# Reading side-chain replacements in a minibinder

The target is a DUF479 domain-containing protein from Cyanophyceae.

Target sequence: MNYLAHLFLAKNTPESQIGNLLGDFVKGYLEQYETIYSHEIIQGIKTHRQVDCFTDTHPIYLRSKNRISNSHRRLAGIIIDICYDHFLANHWNLFAYENLDVFVQKIYIILQKNQEILPDRLQKILPKIISENWLSSYKNLSGINLSFVRLSKRLKRENNLATAGNELIKNYTEIESDFLTFFPEVINYVKNLSNIKSG

Starting binder sequence: MRDPEELALAVAIFRAAKAGRISNSPEEVDRIIAESGRYKDDLEAAREFLVRNGLSEEVAREVLEEYLRLRRDRR

Predicted structure:
């Protein structure tokens, strides 16, 4: 669900980064995409889905979801996924040696260069993602609030997601602590999943 | 990307700073965190590094205890 976390967890290749982002934009069995996308892009989509499965069943992630009030409870998964991108961006220097803005600009260049192979939904929003700097804006509460508003408008059913920033504010320290304990386990999971040692 | 062991030490330092246990400025704490990863496998070197950078012996011990706890719990 969170664009920044999936991009961060990708291998440091354009195709892995594209594939890990595409997990939010493609549906169904991967066989239908094998004639469209390279093997490394397909592996990126697979990694995205494995990360989501690992996350969705994790005790710490479930604890974070349980902090969400009854009024937003139906949306707790979406809310926590976006909150974790906030804490990743906000604490970026704990996780990476490269500056967040440098990483994000490299991602935007990769997406622009490969625009023709992106799903139609991603192609349509990509100009806004870049011009409004969505990926770096996650570090600020204002950027997270805008993410909730944008996603609320894209959801099919009437919903209260636009006010979910209040859930983050109310539970800020607790969700931060959950993320800082949880995300190292995701990093280790991804490393062991691919049997790749980081350089 | 920091590996899980480097990250455990970085998080331990960050938590001590957030709890007010480290008197260094936020910028100095960021530098300590950035350099800390090379000491992940040598606790005495890590202790010496932390003390050299302004942590008391007591706070350095607390950081390393939290580091070891986080390292054990990373499953």
């Amino acid at each position: 669900m969170n664009y920044l976390a999936h991009l961060f967890l990708a291998k440091n290749t354009p195709e892995s980064q594209i594939g890990n982002l595409l997990g939010d934009f493609v549906k169904g069995y991967l066989e239908q995409y094998e004639t469209i996308y390279s093997h490394e892009i397909i592996q990126g989509i697979k990694t995205h889905r494995q990360v989501d499965c690992f996350t969705d069943t994790h005790p710490i992630y479930l604890r974070s979801k349980n902090r969400i009030s009854n009024s937003h409870r139906r949306l707790a998964g979406i809310i926590i996924d976006i909150c974790y991108d906030h804490f990743l961006a906000n604490h970026w220097n704990l996780f990476a040696y490269e500056n967040l803005d440098v990483f994000v600009q490299k991602i935007y260049i990769i997406l622009q260069k490969n625009q023709e192979i992106l799903p139609d939904r991603l192609q349509k929003i990509l100009p806004k993602i870049i011009s409004e700097n969505w990926l770096s804006s996650y570090k600020n509460l204002s950027g997270i609030n805008l993410s909730f508003v944008r996603l609320s408008k894209r959801l099919k059913r009437e919903n209260n997601l636009a006010t979910a920033g209040n859930e983050l504010i109310k539970n800020y320290t607790e969700i931060e602590s959950d993320f800082l304990t949880f995300f190292p386990e995701v990093i280790n999971y991804v490393k062991n999943l691919s049997n790749i040692k980081s350089g | 990307m920091r590996d899980p062991e480097e990250l455990a030490l970085a998080v331990a330092i960050f938590r001590a700073a957030k709890a007010g246990r480290i008197s260094n400025s936020p910028e100095e704490v960021d530098r300590i965190i950035a350099e800390s990863g090379r000491y992940k496998d040598d606790l005495e070197a890590a202790r010496e590094f932390l003390v050299r950078n302004g942590l008391s012996e007591e706070v350095a011990r607390e950081v390393l205890e939290e580091y070891l706890r986080l390292r054990r719990d990373r499953r």

All structures and binding effects described here are computed, and none has been measured.

## L7A

L7, in the binder's first helix, rests against the target's L94, F95 and P184. What happens when it shrinks to alanine?

The design is far superior by the score and becomes the running best. A7 still touches F95 and P184, while the binder's P4, A10 and V11 gain contacts with target I187, L94 and F95, respectively. The smaller side chain probably lets the whole helix settle closer.

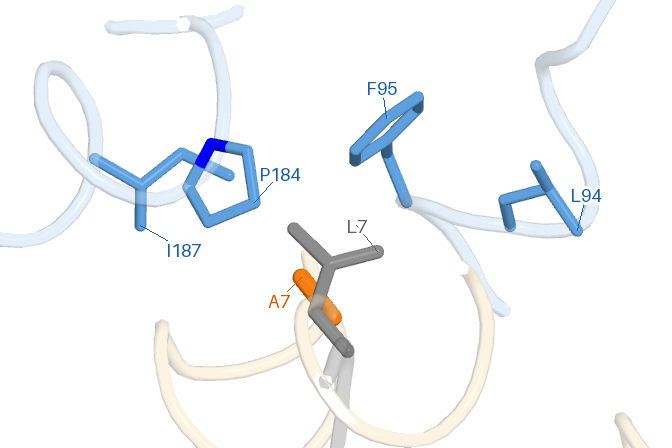
L7A near target L94, F95, P184 and I187, with the old side chain gray, the new one orange and target residues blue. Each close-up shows one of several predicted models, with close polar atoms joined by dashes; some don't hold up in repeat predictions, and the text doesn't count them.

## D73R

In helix 4, the binder's D73 sits near the target's E185, acid beside acid. Does reversing the charge with arginine matter?

By the score, hardly at all, so the running best stays. R73 forms a salt bridge with E185 and leans on target T181. These favorable-looking contacts do not explain the tie.

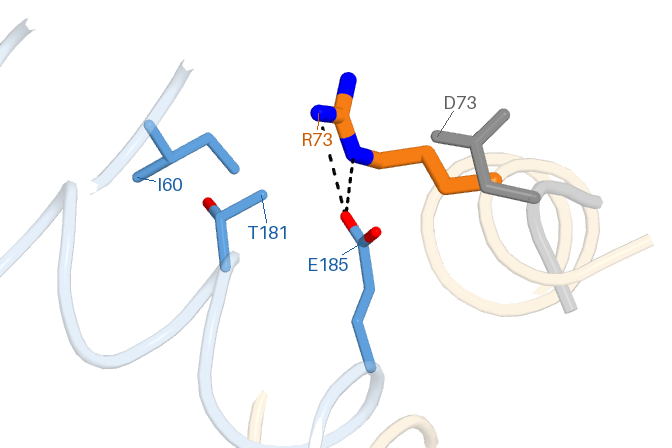
D73R beside target I60, T181 and E185.

## L70R

On the same helix, L70 touches the target's T181. How does arginine fare here?

This design is expected to be a weaker binder than the running best. R70 still touches T181 but gains no polar partner, so it may pay for partly burying a charge without compensation.

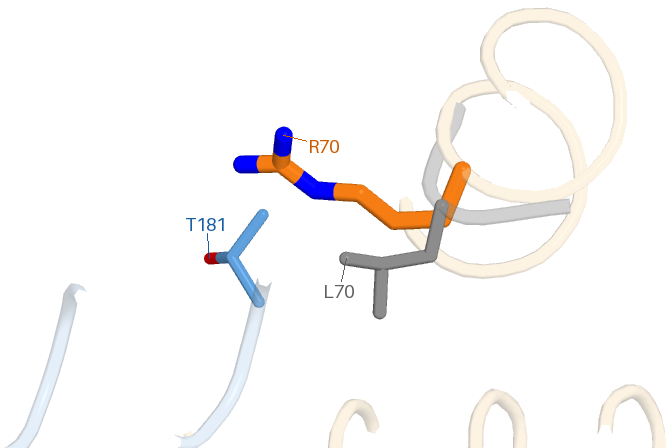
L70R next to target T181.

## R15K

The binder's R15, in helix 1, hydrogen-bonds to target T181 and to both the side chain and backbone of S177. Can lysine, with the same charge, do the job?

The replacement is inferior by the score. K15 keeps the bond to T181 but loses those to S177. Arginine's branched tip can bridge several acceptors, which seems to matter beyond charge alone.

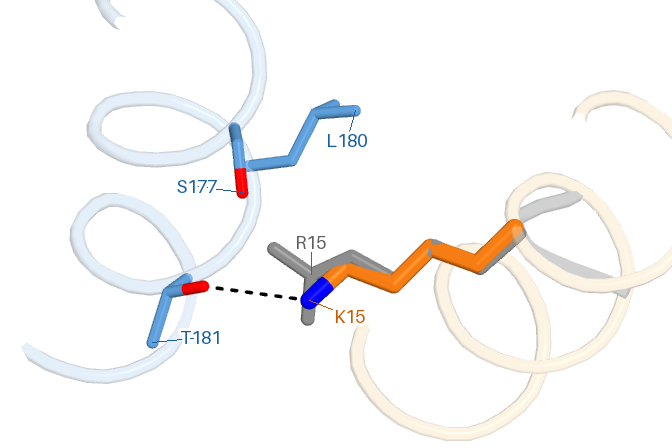
R15K with target S177, L180 and T181.

## M1Y

M1, in the binder's opening loop, lies against target F8 and I187. What would tyrosine do there?

A far weaker binder is expected. The variant cannot be placed reliably on the target, so its contacts offer no explanation. Perhaps a rigid ring fits poorly where flexible methionine can adapt.

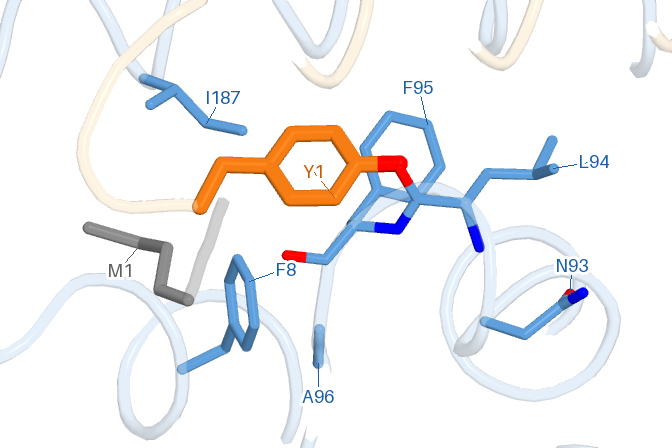
M1Y overlaid on the earlier design's pose, near target F8, F95 and I187.

## V11F

The binder's V11, in helix 1, meets target F95 and L180. Does this hydrophobic patch take to phenylalanine?

By the score, the design is far inferior. F11 reaches target L94 and P184 as well, and binder R2 and I33 pick up contacts. However, R2 loses its hydrogen bond to target Y97, and binder P4 and A7 part from target K191 and F95, respectively. The ring likely wedges the helix out of position.

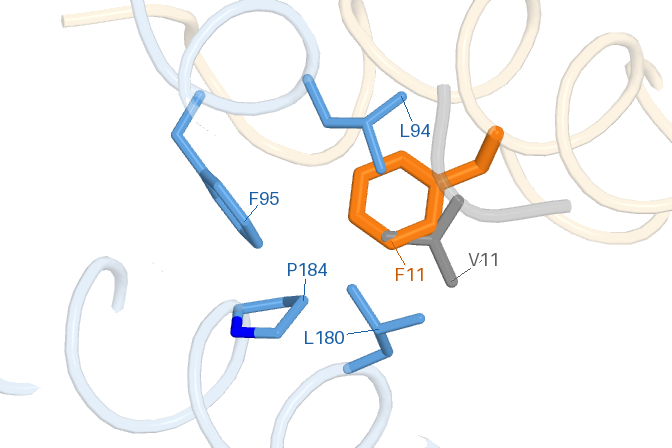
V11F among target L94, F95, L180 and P184.

## E5F

E5, in binder helix 1, only grazes the target's K191. What follows if it becomes phenylalanine?

The design is expected to bind far more weakly. F5 finds no lasting partner, and binder R74 loses touch with target N188. These changes scarcely account for so large a drop, though trading a charge for an exposed oily ring may contribute.

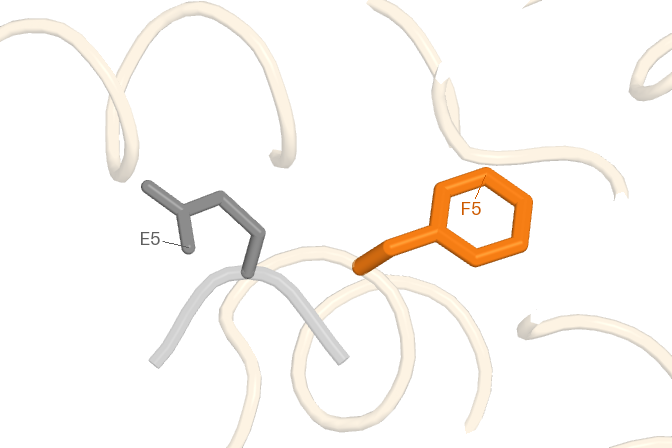
E5F with the old binder overlaid on the new pose and no target residue near enough to draw.

## I33R

From binder helix 2, I33 presses on the target's L94. How does arginine compare?

It is inferior by the score. R33 keeps that contact and adds a hydrogen bond to target N93. Meanwhile binder R2 gains target A96 but loses its packing against L94 and its bond to Y97. The new bond apparently comes at the expense of a neighboring network.

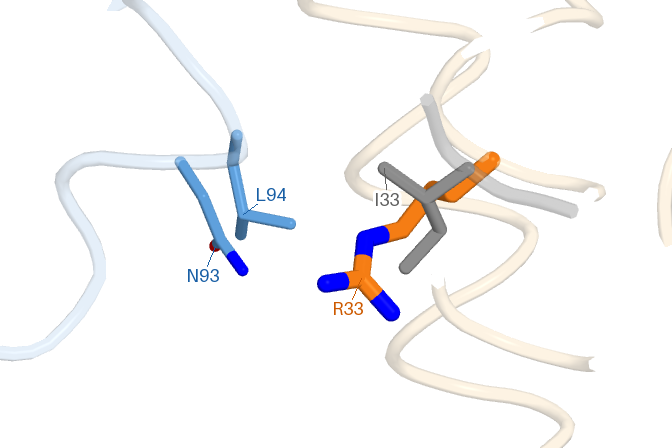
I33R beside target N93 and L94.

## R15T

Return to binder R15 and its hydrogen bonds with target S177 and T181. Could threonine's hydroxyl serve instead?

The prediction is a weaker binder. T15 makes no persistent contact with the target and is probably too short. Together with the lysine result, this suggests that the position needs both reach and multiple hydrogen-bond donors.

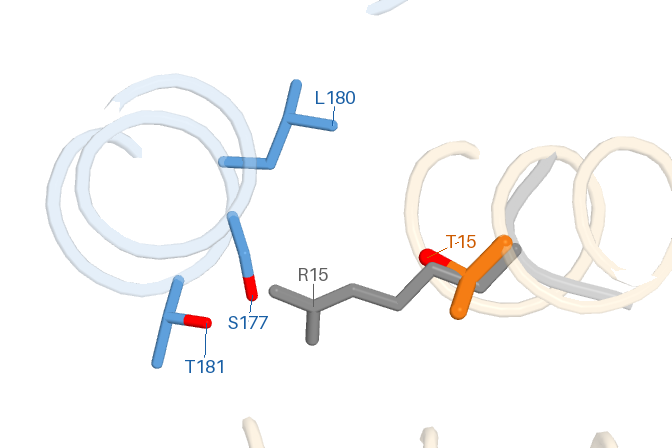
R15T with target S177, L180 and T181.

## V11A

What if binder V11, nestled against target F95 and L180, is trimmed to alanine?

The result is far inferior by the score, and no dependable bound arrangement emerges. Alanine presumably leaves the patch underfilled. Since phenylalanine also fares badly, the site appears to favor something near valine's size.

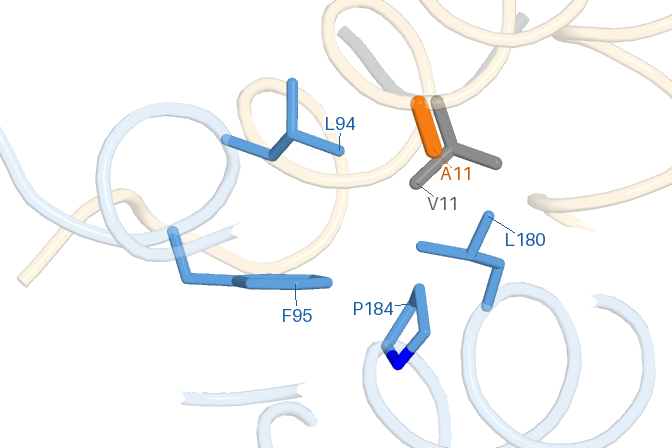
V11A among target L94, F95, L180 and P184.

## R74L

The running best still carries only L7A. Its R74, in helix 4, lies along target P184, E185 and N188. What does leucine make of that surface?

This design is expected to be a stronger binder and becomes the running best. L74 touches the same residues. Arginine was providing packing without a salt bridge, and leucine plausibly does that job with less flexibility and no charge to bury.

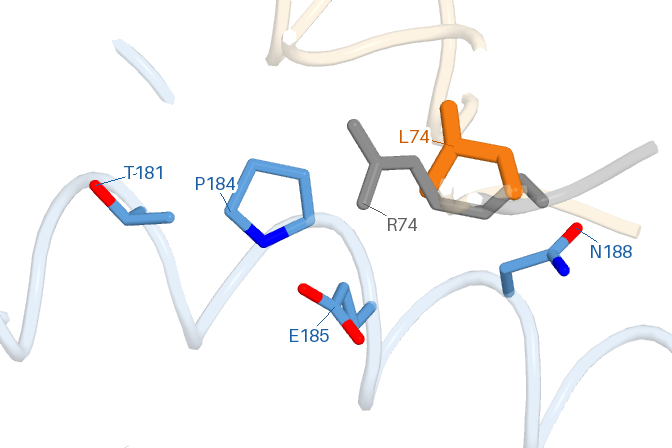
R74L against target T181, P184, E185 and N188.

## P4Y + F14S

In binder helix 1, P4 contacts target I187, N188 and K191, while F14 contacts target H91, L94 and L180. What comes of enlarging the first to tyrosine and reducing the second to serine?

The pair is far inferior to the running best by the score. Y4 loses K191, S14 retains only L94, and binder M1 leaves target I187, although binder D73 no longer crowds target E185. Lost aromatic packing is a plausible cause, as is losing proline at the helix start, but the two replacements cannot be judged separately.

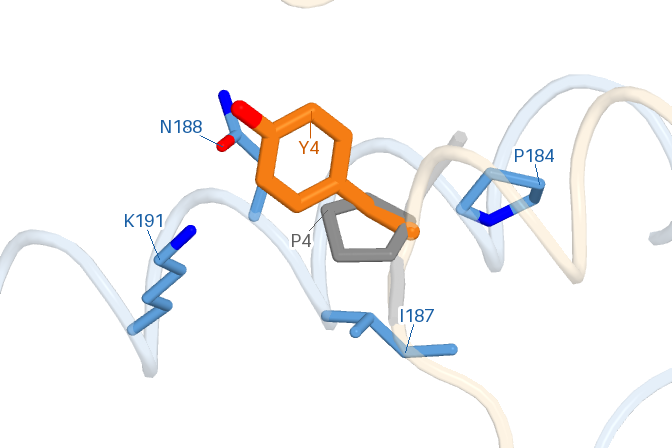
P4Y near target P184, I187, N188 and K191.

## A7W

The binder's A7 sits against target F95 and P184. How does tryptophan suit these nonpolar neighbors?

It is expected to make a far weaker binder, with no trustworthy placement on the target. Alanine outranks both leucine and tryptophan here, which suggests that there is very little room beneath the helix.

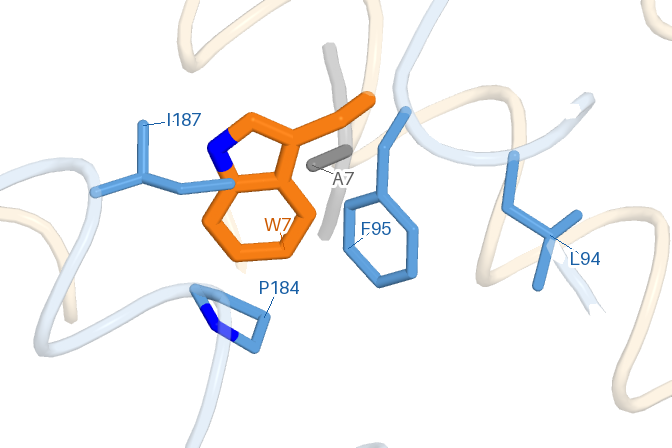
A7W with target L94, F95, P184 and I187.

## D30Q + D73R

Binder D30, in helix 2, hydrogen-bonds to target N93, and binder D73 still lies near the like-charged target E185. What happens when they become glutamine and arginine together?

The design is superior by the score, and both replacements enter the running best. Q30 only brushes N93, while R73 rests on target T181 and E185 and forms a salt bridge with the latter. Relieving repulsion may help, yet D73R alone made no clear difference when position 74 was arginine. The gain could come from D30Q, from R73 now having leucine beside it, or from the combination.

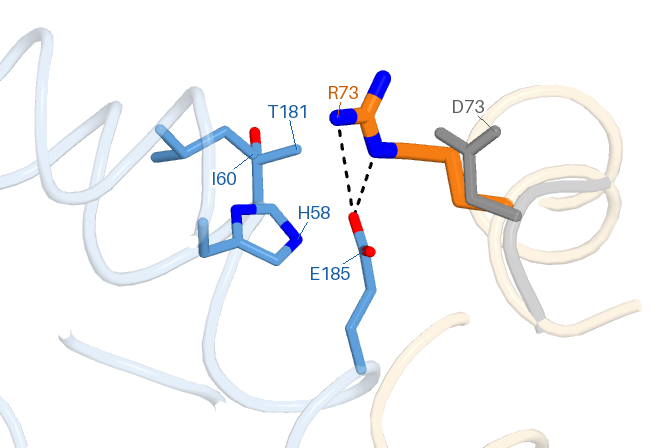
D73R with target H58, I60, T181 and E185.

## D3N

D3, in the binder's opening loop, makes only glancing contact with target I187. Does neutralizing it to asparagine register?

The design is about level by the score, and the replacement is not kept. N3 skims I187 and target K191, probably too lightly for the change to matter.

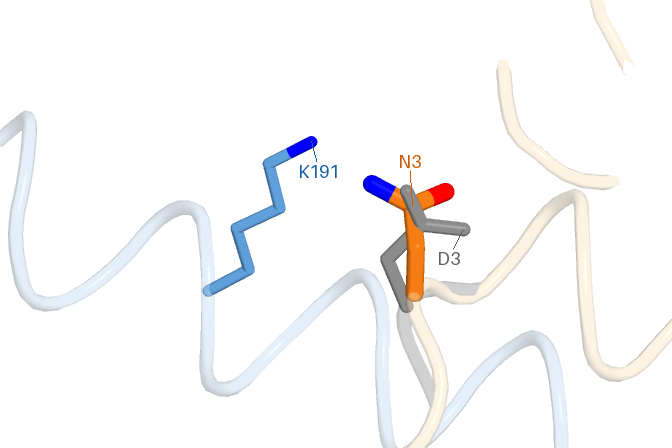
D3N near target K191.

## L7A + D30Q + D73R + R74L

The best design overall carries these four replacements. Its interface is modelled with confidence, and it is expected to be a far stronger binder than the start.

Final binder sequence: MRDPEEAALAVAIFRAAKAGRISNSPEEVQRIIAESGRYKDDLEAAREFLVRNGLSEEVAREVLEEYLRLRRRLR

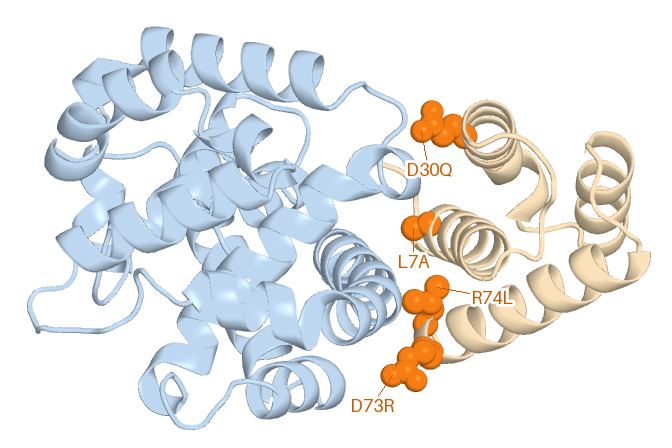
The whole final complex, with the target pale blue, the binder pale orange and the side chains changed from the start as orange spheres.

So what does this target want? The predictions favor a helix fitted closely to the target's nonpolar L94, F95, L180 and P184, with tiny alanine at binder position 7 and mid-sized valine at 11. They favor keeping flexible M1, and also P4 and aromatic F14, though those two are tested only together.

Around this core, the favored binder has aliphatic side chains at 33, 70 and 74, each preferred over arginine. Arginine suits position 15, where it bridges target S177 and T181. Binder R73 pairs with target E185 but shows a benefit only alongside other replacements. Binder R2 and E6 bond to target Y97, and binder K18 pairs with target E176, although no replacement tests their worth.

The predictions argue against bulk at binder positions 7 and 11, shrinking 11, shortening 15, and aromatic rings at 1 or 5. They favor preserving the fit of the whole interface over adding contacts at one spot.